# Shaping a minibinder against phosphopantetheine adenylyltransferase

The starting design is a 70-residue minibinder that lays one strand alongside a strand of its target, phosphopantetheine adenylyltransferase, and rests a helix against a neighbouring target helix. All structures and binding outcomes here are computed, not measured.

Target sequence: MFRKVVIGGTFNMIHRGHKRILETGLQLAKSAIIGLTSDDFASRFRVEKVIPYEKRRENLEKFLRSIGKPYEIVEIMDSYGIATVDPEIDCIVVSEETLLRAEEINAIRFKKGLEKLTIVVVPILLAEDGKPISADRINSGEIDMEGRVLKR

Starting design: MKKLEPLNKEQFIKIFRKNDYNLSPEIREKREKFYEKLYDRASRSNKIFAIPLDDDDFIIIISDNVEKLF

Backbone model:
């Protein structure tokens, strides 16, 4: 079991893919630190509208409390945040899409003399129709939050 | 507990294939090329393992300190 896992994200709309990453991290570690993007940082890199940080944090805490493991949510203003400075972190959980960022974090940690993080990759979850679960598909009514096709 | 063997490149790529998933051939090919590059880069300084979670689910662990994994 790891000491502390780091997971970063915007969590604008928490779907099954987000839940899998969070659950996996908290199963593998004694505690988690969740880097939640600021409104300013989140809005610079997204096409969809980002709901306010306080609301995103509230929604995230509701889900995290249902897991029942220790966590801390910290606001981050960049993709690396606390993951490049905290010596107690020994694991990072990413998806296929964010794995390269985890490798960049480890390069920075190496230069700082910090312990290299174990990288846990959670594969992207597929909806019932074999396509990735995404916020755009949920917002358009094509699938629900669990990846079920809403027609037929 | 049985010893967990690190993956070779072919095993790593095959782990992401499922008999039942319906990705388009174009997307599947891009995923395979992405995994090939990931394996080549990561295996230089790490060992790579697949850990089954459920019937169809798994995670990949990339670590240079395998003693933490047992």
């Amino acid at each position: 079991m790891f000491r502390k896992v780091v997971i970063g994200g915007t969590f604008n709309m928490i779907h099954r893919g987000h839940k899998r990453i969070l659950e996996t991290g908290l199963q593998l570690a004694k505690s988690a630190i969740i880097g939640l993007t600021s409104d300013d940082f989140a809005s610079r890199f997204r096409v969809e509208k980002v709901i306010p940080y306080e609301k995103r944090r509230e929604n995230l805490e509701k889900f995290l409390r249902s897991i029942g493991k220790p966590y801390e949510i910290v606001e981050i203003m960049d993709s690396y945040g606390i993951a490049t400075v905290d010596p107690e972190i020994d694991c990072i959980v990413v998806s296929e899409e964010t794995l390269l960022r985890a490798e960049e974090i480890n390069a920075i940690r190496f230069k700082k003399g910090l312990e290299k993080l174990t990288i846990v990759v959670v594969p992207i979850l597929l909806a019932e129709d074999g396509k990735p679960i995404s916020a755009d598909r949920i917002n358009s009514g094509e699938i629900d939050m669990e990846g079920r096709v809403l027609k037929r | 507990m049985k010893k967990l063997e690190p993956l070779n490149k072919e095993q790593f790529i095959k782990i992401f294939r499922k008999n039942d998933y319906n990705l388009s051939p174009e997307i599947r090919e891009k995923r395979e090329k992405f995994y090939e590059k990931l394996y080549d880069r990561a295996s230089r300084s790490n060992k790579i393992f697949a850990i089954p979670l459920d019937d169809d689910d798994f995670i990949i662990i990339i670590s240079d300190n395998v003693e933490k994994l047992f």

The binder's Ile60 and Ile62 form backbone hydrogen bonds with the target's Val121 and Ile119. From the binder's second helix, Tyr35, Leu38 and Arg41 meet the target's Glu96, Leu99 and Glu103, while Phe16 in its first helix leans on the target's Pro123.

Each mutant is made from, and compared with, the best design so far, called the working design. Residues numbered above 70 always belong to the target.

## 1. F16L

A smaller hydrophobic side chain in the first helix, F16L, is probably a neutral change for predicted binding. Phe16 rests on the target's Pro123, whereas leucine only grazes Glu96 and Val121. The aromatic ring appears dispensable, but the starting design stays in place.

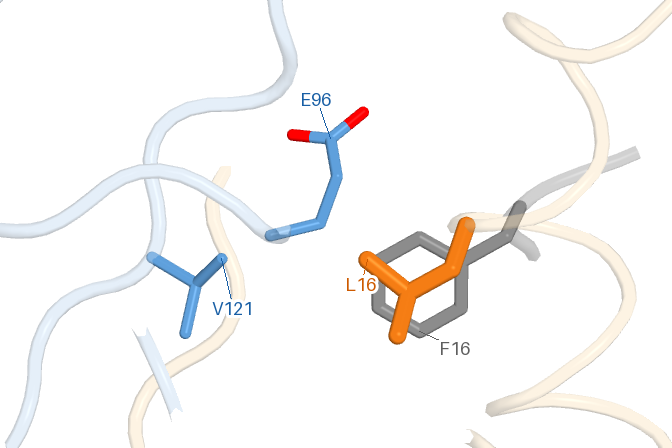
F16L near the target's Glu96 and Val121, with the old side chain gray, the new one orange and target residues blue. Only one of the repeated predictions is pictured each time, with dashes for its possible hydrogen bonds; the text follows the consensus of the predictions, so the two can differ.

## 2. K2Y, F16L and A42F

The binder bearing K2Y, F16L and A42F is predicted to stick to the target far better than the working design. In the second helix, Ala42 hardly reaches the target's Glu103, but phenylalanine lies against Leu99, Leu100 and Glu103. Leu16 touches Pro123, and position 2 has no lasting contact before or after. The binder's Asn22 also gains a hydrogen bond to the backbone of Leu126.

Covering exposed leucines with a ring is a plausible source of the gain, although A42F is not tested alone. All three substitutions carry forward.

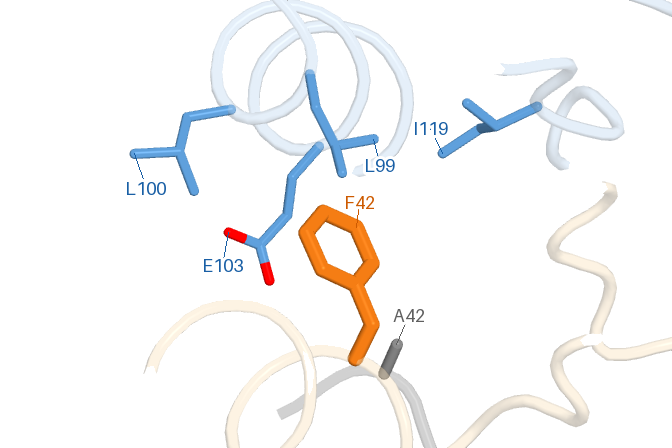
A42F with the target's Leu99, Leu100, Glu103 and Ile119.

## 3. I27F, L53M and I62E

The I27F, L53M and I62E variant is expected to bind far more weakly than the working design. Ile62 touches the target's Leu99 and pairs with the backbone of Ile119. Glutamate does neither, and the binder shifts. Phe27 finds no stable partner, while Met53 reaches the target's Gln27. A charge on a greasy surface may be the main cost, but the substitutions are not separated, and none is kept.

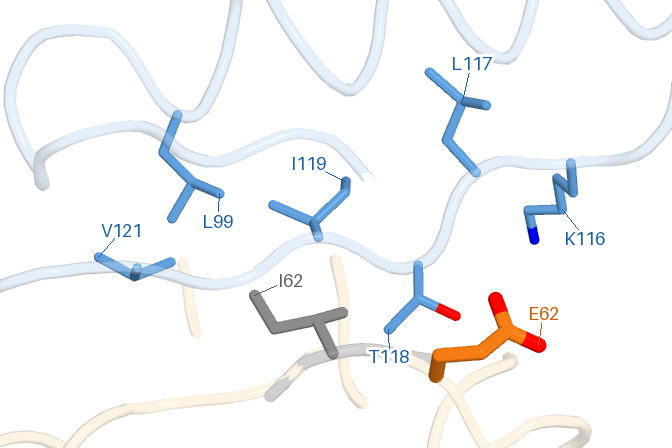
I62E with the target's Leu99, Thr118, Ile119 and nearby residues.

## 4. L23R and R41V

Adding one arginine and removing another, L23R with R41V, gives what is predicted to be a worse binder. Arg41 lies against the target's Leu100 and forms a salt bridge with Glu103, and short, uncharged valine loses both. Binder position 23 trades Glu128 for Pro132. The missing reach and charge at 41 could explain the decline, though L23R may contribute. Both are dropped.

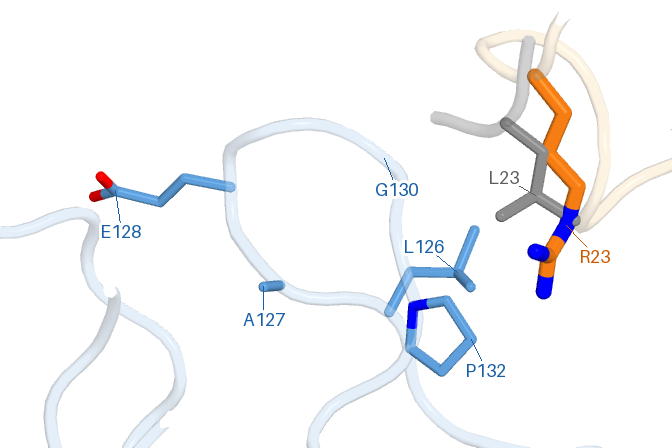
L23R with target residues including Leu126, Glu128 and Pro132.

## 5. I60A

With I60A, the binder is expected to hold the target less well than the working design. The backbone hydrogen bond to the target's Val121 survives, but alanine no longer nestles against that valine. Strand pairing seems to need hydrophobic support from the side chain, and Ile60 stays.

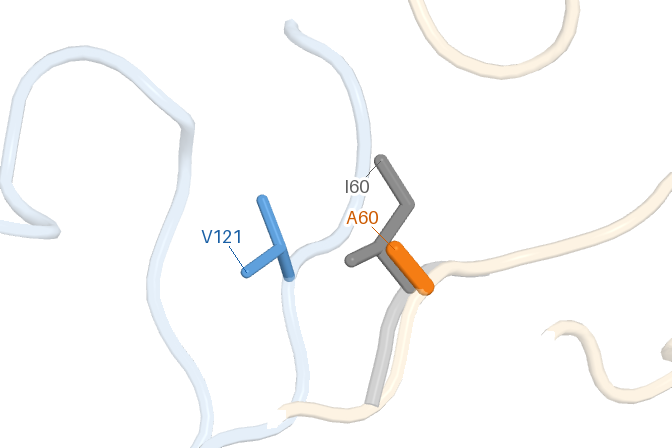
I60A beside the target's Val121.

## 6. D64F

The D64F variant is predicted to show weaker binding than the working design. Asp64, in a binder loop, forms a salt bridge with the target's Lys116. Phenylalanine touches Glu115 and Lys116 but cannot pair with a charge, and the binder's Tyr21 and Asn22 lose contacts elsewhere. A nonpolar ring may suit this charged patch poorly, and it is not kept.

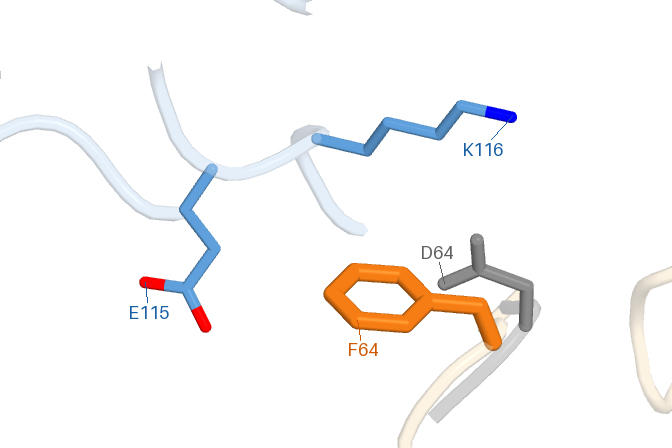
D64F with the target's Glu115 and Lys116.

## 7. F42L, I60E and I62D

A smaller helix residue and two strand acids, F42L, I60E and I62D, make what is computed to be a far worse binder. The model cannot place this mutant reliably, so its contacts are unknown. The original residues cover the target's Leu99, Leu100 and Val121, where burying carboxylates would likely be costly. The working design is unchanged.

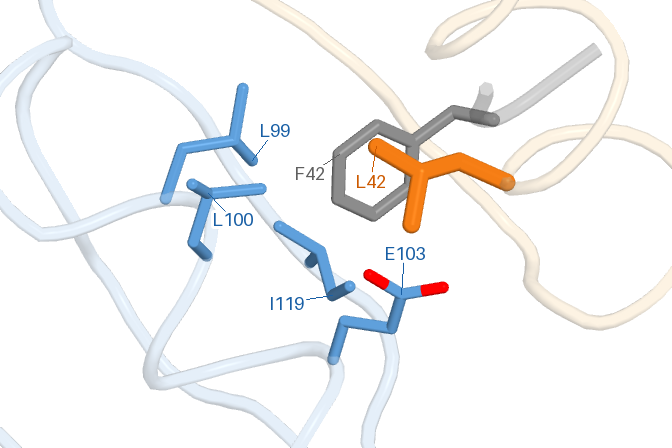
F42L with the target's Leu99, Leu100, Glu103 and Ile119.

## 8. L38F and I62V

The binder carrying L38F and I62V is modelled as sticking less well than the working design. Leu38 sits on the target's Leu99 and Leu100, while phenylalanine touches Leu99 and Val121. Val62 keeps the backbone bond to Ile119 but loses Leu99, and the binder moves on the target. Either size change could disturb the fit, and neither is retained.

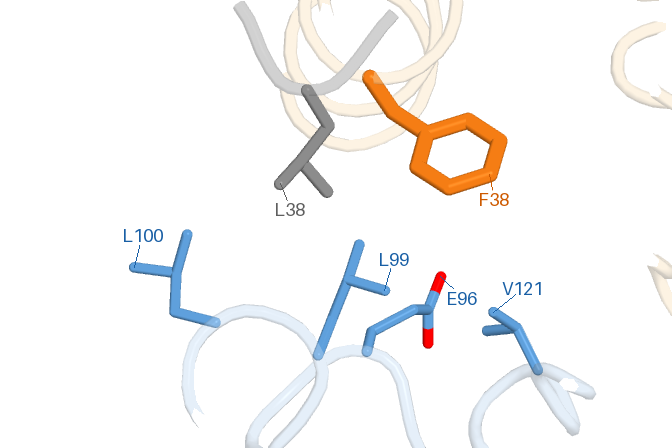
L38F among the target's Glu96, Leu99, Leu100 and Val121.

## 9. N22R

The N22R variant is predicted to show weaker binding than the working design. From a binder loop, Asn22 hydrogen bonds to the target's backbone at Leu126 and Glu146. Arginine instead lies against Gly130. A short amide seems to fit these backbone groups in a way the long, charged side chain does not, and Asn22 remains.

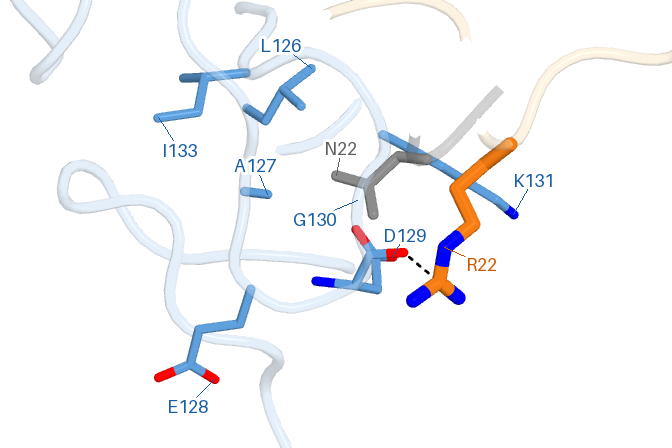
N22R beside target loop residues including Leu126 and Gly130.

## 10. N19Y

An aromatic residue in the first helix, N19Y, yields a predicted better binder. Asn19 only brushes the target's loop from Pro123 to Leu126, whereas tyrosine settles onto Pro123, with no other contacts changing. Aromatic rings often stack well against proline, which may explain the gain. Tyr19 joins the working design.

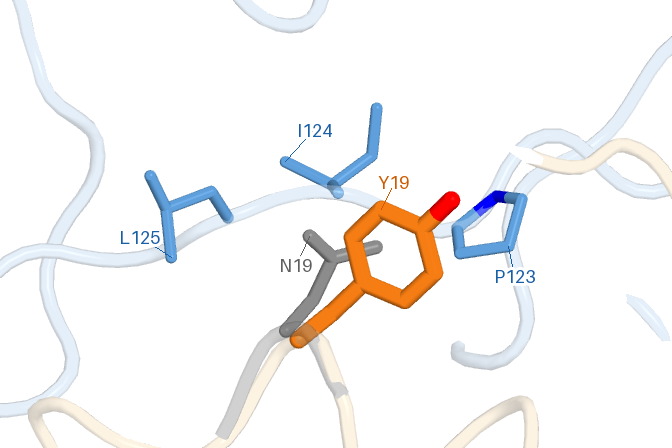
N19Y with the target's Pro123, Ile124 and Leu125.

## 11. Y19N, N22K and Y35L

The binder bearing Y19N, N22K and Y35L is expected to stick far worse than the working design. Position 19 leaves the target's Pro123 for Leu126, Lys22 exchanges hydrogen bonds for contact with Asp129 and Gly130, and Leu35 loses the tyrosine's hold on Glu96. These losses may add up, and the mutant is discarded.

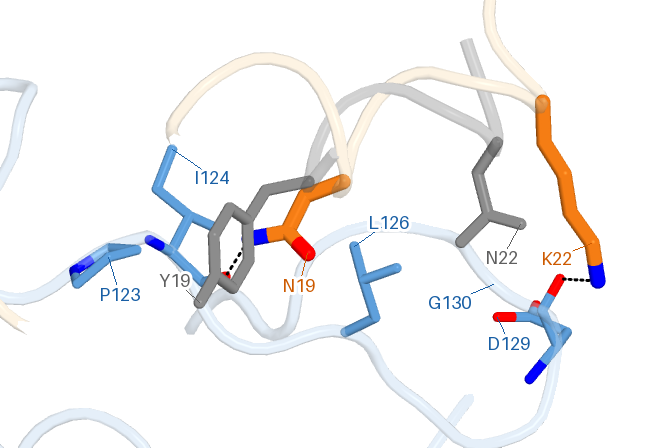
N22K and Y19N with target residues including Pro123, Leu126, Asp129 and Gly130.

## 12. L38F

The L38F variant is predicted to show far weaker binding than the working design. Phenylalanine keeps the target's Leu99 but loses Leu100, and the binder's Tyr21 and Asn22 let go of Leu125 and Glu146. The bulkier ring may change how the helix seats, with effects across the interface. Leu38 stays.

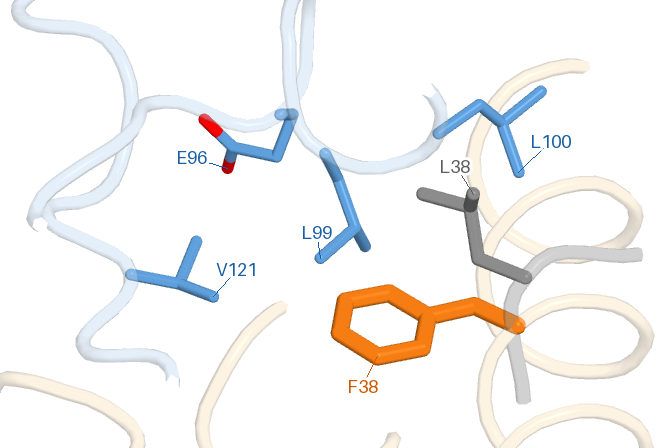
L38F with the target's Glu96, Leu99, Leu100 and Val121.

## 13. K18Q and N46Y

A helix change and a loop change, K18Q and N46Y, produce what is expected to be a better binder. Asn46 scarcely meets the target's Lys116, but tyrosine lies against it and hydrogen bonds to Asn106. Position 18 makes no persistent contact in either form. Elsewhere, the binder's Leu16 gains Glu96 and Phe42 gains Ile119, although Asp64 loses its salt bridge.

The reach and hydroxyl of Tyr46 offer the likelier explanation, but its effect is not isolated. Both substitutions carry forward.

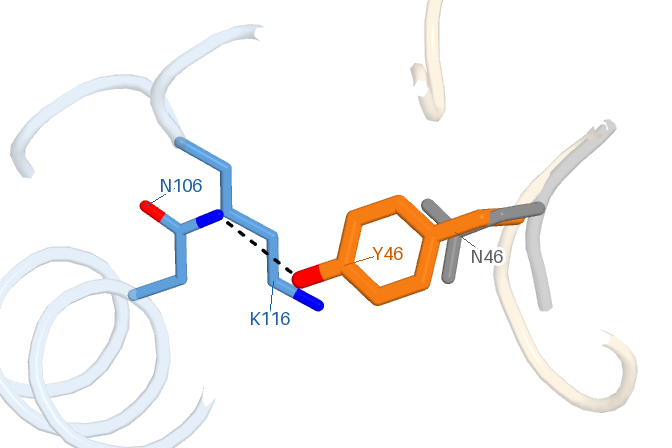
N46Y with the target's Asn106 and Lys116.

## 14. L38F

In this updated background, the binder bearing L38F is predicted to stick less well than the working design. Phenylalanine now retains both Leu99 and Leu100, so those contacts do not explain the result. The binder's Arg31, Tyr35 and Phe42 lose Glu97, Glu96 and Ile119, respectively, again suggesting that extra bulk unsettles the helix. Leucine is kept.

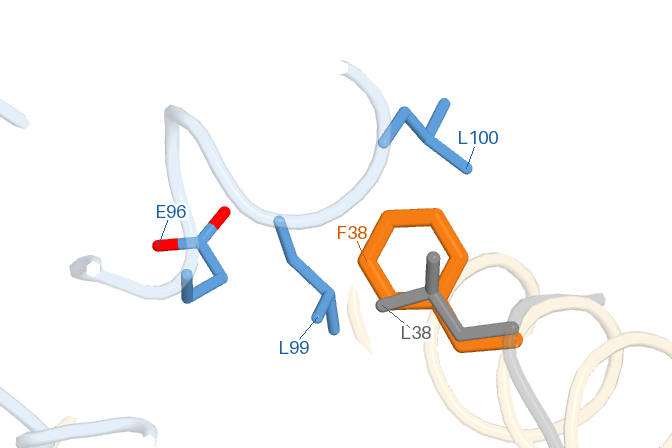
L38F beside the target's Glu96, Leu99 and Leu100.

## 15. I15V, N22K and I59V

The I15V, N22K and I59V variant is expected to bind much more weakly than the working design. Lys22 loses asparagine's bonds to the target's backbone, and position 59 moves from the target's Thr24 to Val120. Position 15 has no lasting contact either way, but the nearby Leu16 and Tyr19 both leave Pro123. The first helix and its loop seem to loosen, with no single substitution clearly responsible. None is kept.

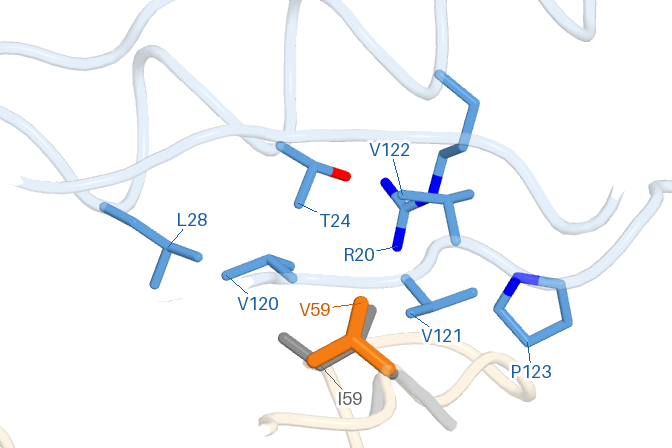
I59V with target residues including Thr24, Val120 and Val122.

## 16. I60A

Trimming the strand side chain again, I60A, gives a far worse binder by prediction. This time alanine loses both the snug fit against the target's Val121 and the backbone hydrogen bond, only skimming Val120 and Val121. Ile60 probably helps hold the strands together, and it stays.

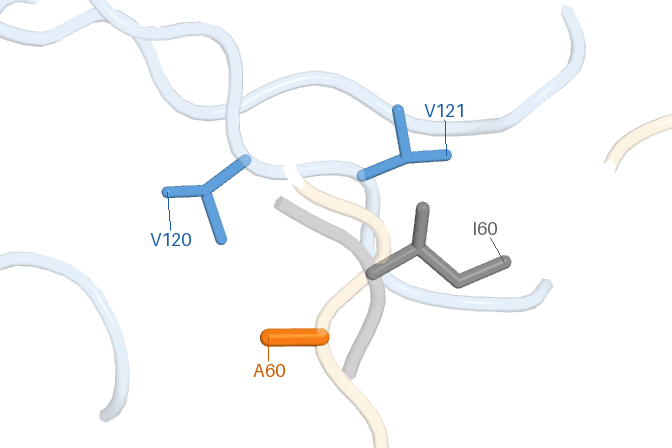
I60A with the target's Val120 and Val121.

## 17. L38F, D54E and I60A

The binder with L38F, D54E and I60A is computed to stick far worse than the working design. Phe38 trades the target's Leu100 for Val121, Ala60 keeps only its backbone bond, and neither acid at 54 engages the target steadily. The binder shifts, and its Leu16 and Tyr19 lose Pro123. The result fits the separate effects of L38F and I60A, and the mutant is dropped.

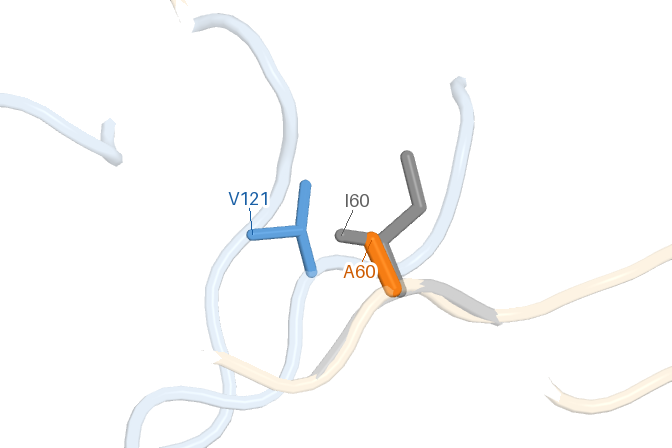
I60A next to the target's Val121.

## 18. L16V, N22F and Y46F

The L16V, N22F and Y46F variant is expected to show far weaker binding than the working design. Val16 no longer reaches the target's Glu96 or Pro123, and Phe22 touches Glu128 instead of bonding to the backbone. Phe46 keeps Lys116 but lacks the hydroxyl for Asn106. Lost reach and lost hydrogen bonds may both matter. Nothing carries forward.

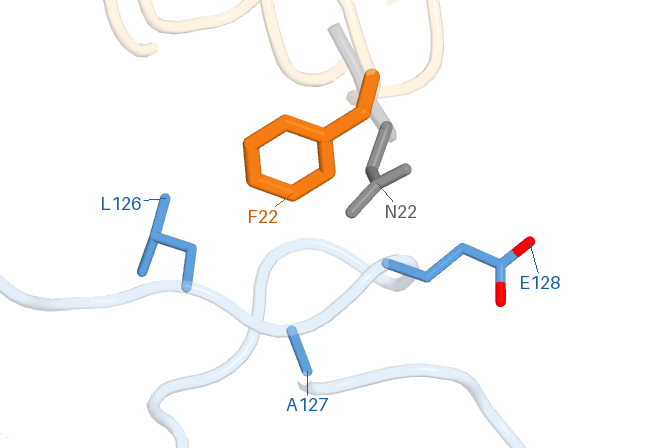
N22F with the target's Leu126, Ala127 and Glu128.

## 19. Y19N, N22D and F42L

Removing two rings and adding an acid, Y19N, N22D and F42L, makes a predicted far worse binder. Positions 19 and 22 lose their hold on the target, Leu42 keeps only Glu103, and the binder changes position. Less hydrophobic cover is a plausible cause, as is aspartate's inability to donate a side-chain hydrogen bond. The working design stands.

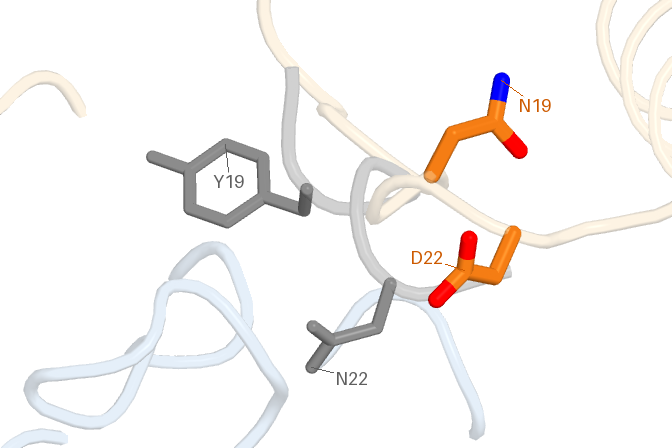
N22D and Y19N, with no target residue close enough to draw.

## The final design and what this target wants

The best design is mutant 13, which carries K2Y, F16L, K18Q, N19Y, A42F and N46Y. It is predicted to bind far better than the start, with a confidently modelled interface.

Final design: MYKLEPLNKEQFIKILRQYDYNLSPEIREKREKFYEKLYDRFSRSYKIFAIPLDDDDFIIIISDNVEKLF

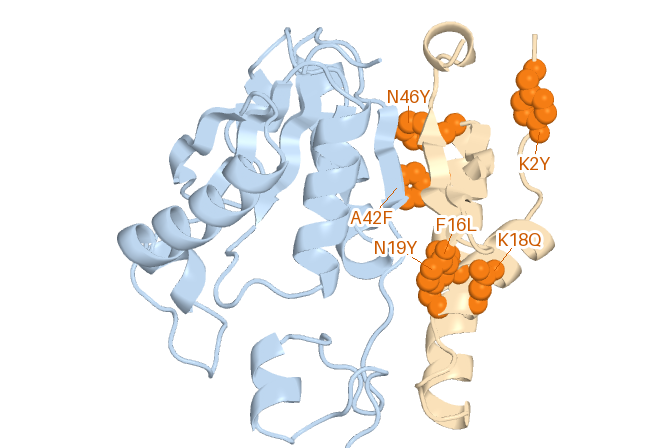
The final complex, with the target pale blue, the binder pale orange and side chains that differ from the start as orange spheres.

The predictions favor a binder strand paired with the target's Ile119 and Val121, supported by isoleucines at 60 and 62. Beside it, the target's Leu99 and Leu100 are best covered by leucine at binder position 38 and, apparently, phenylalanine at 42.

Around this hydrophobic centre, the favored designs place Tyr19 on the target's Pro123, where either leucine or phenylalanine also serves at 16. They offer Asn22 to the target's loop backbone, Arg41 to Glu103, and Tyr46 to Asn106 and Lys116, although the evidence for 41, 42 and 46 comes only from combined substitutions.

The predictions argue against acids at 60 and 62, alanine at 60, phenylalanine at 38 or 64, and charged or aromatic replacements for Asn22. Larger side chains seem most useful where a small one falls just short of the target, as at 19, 42 and 46.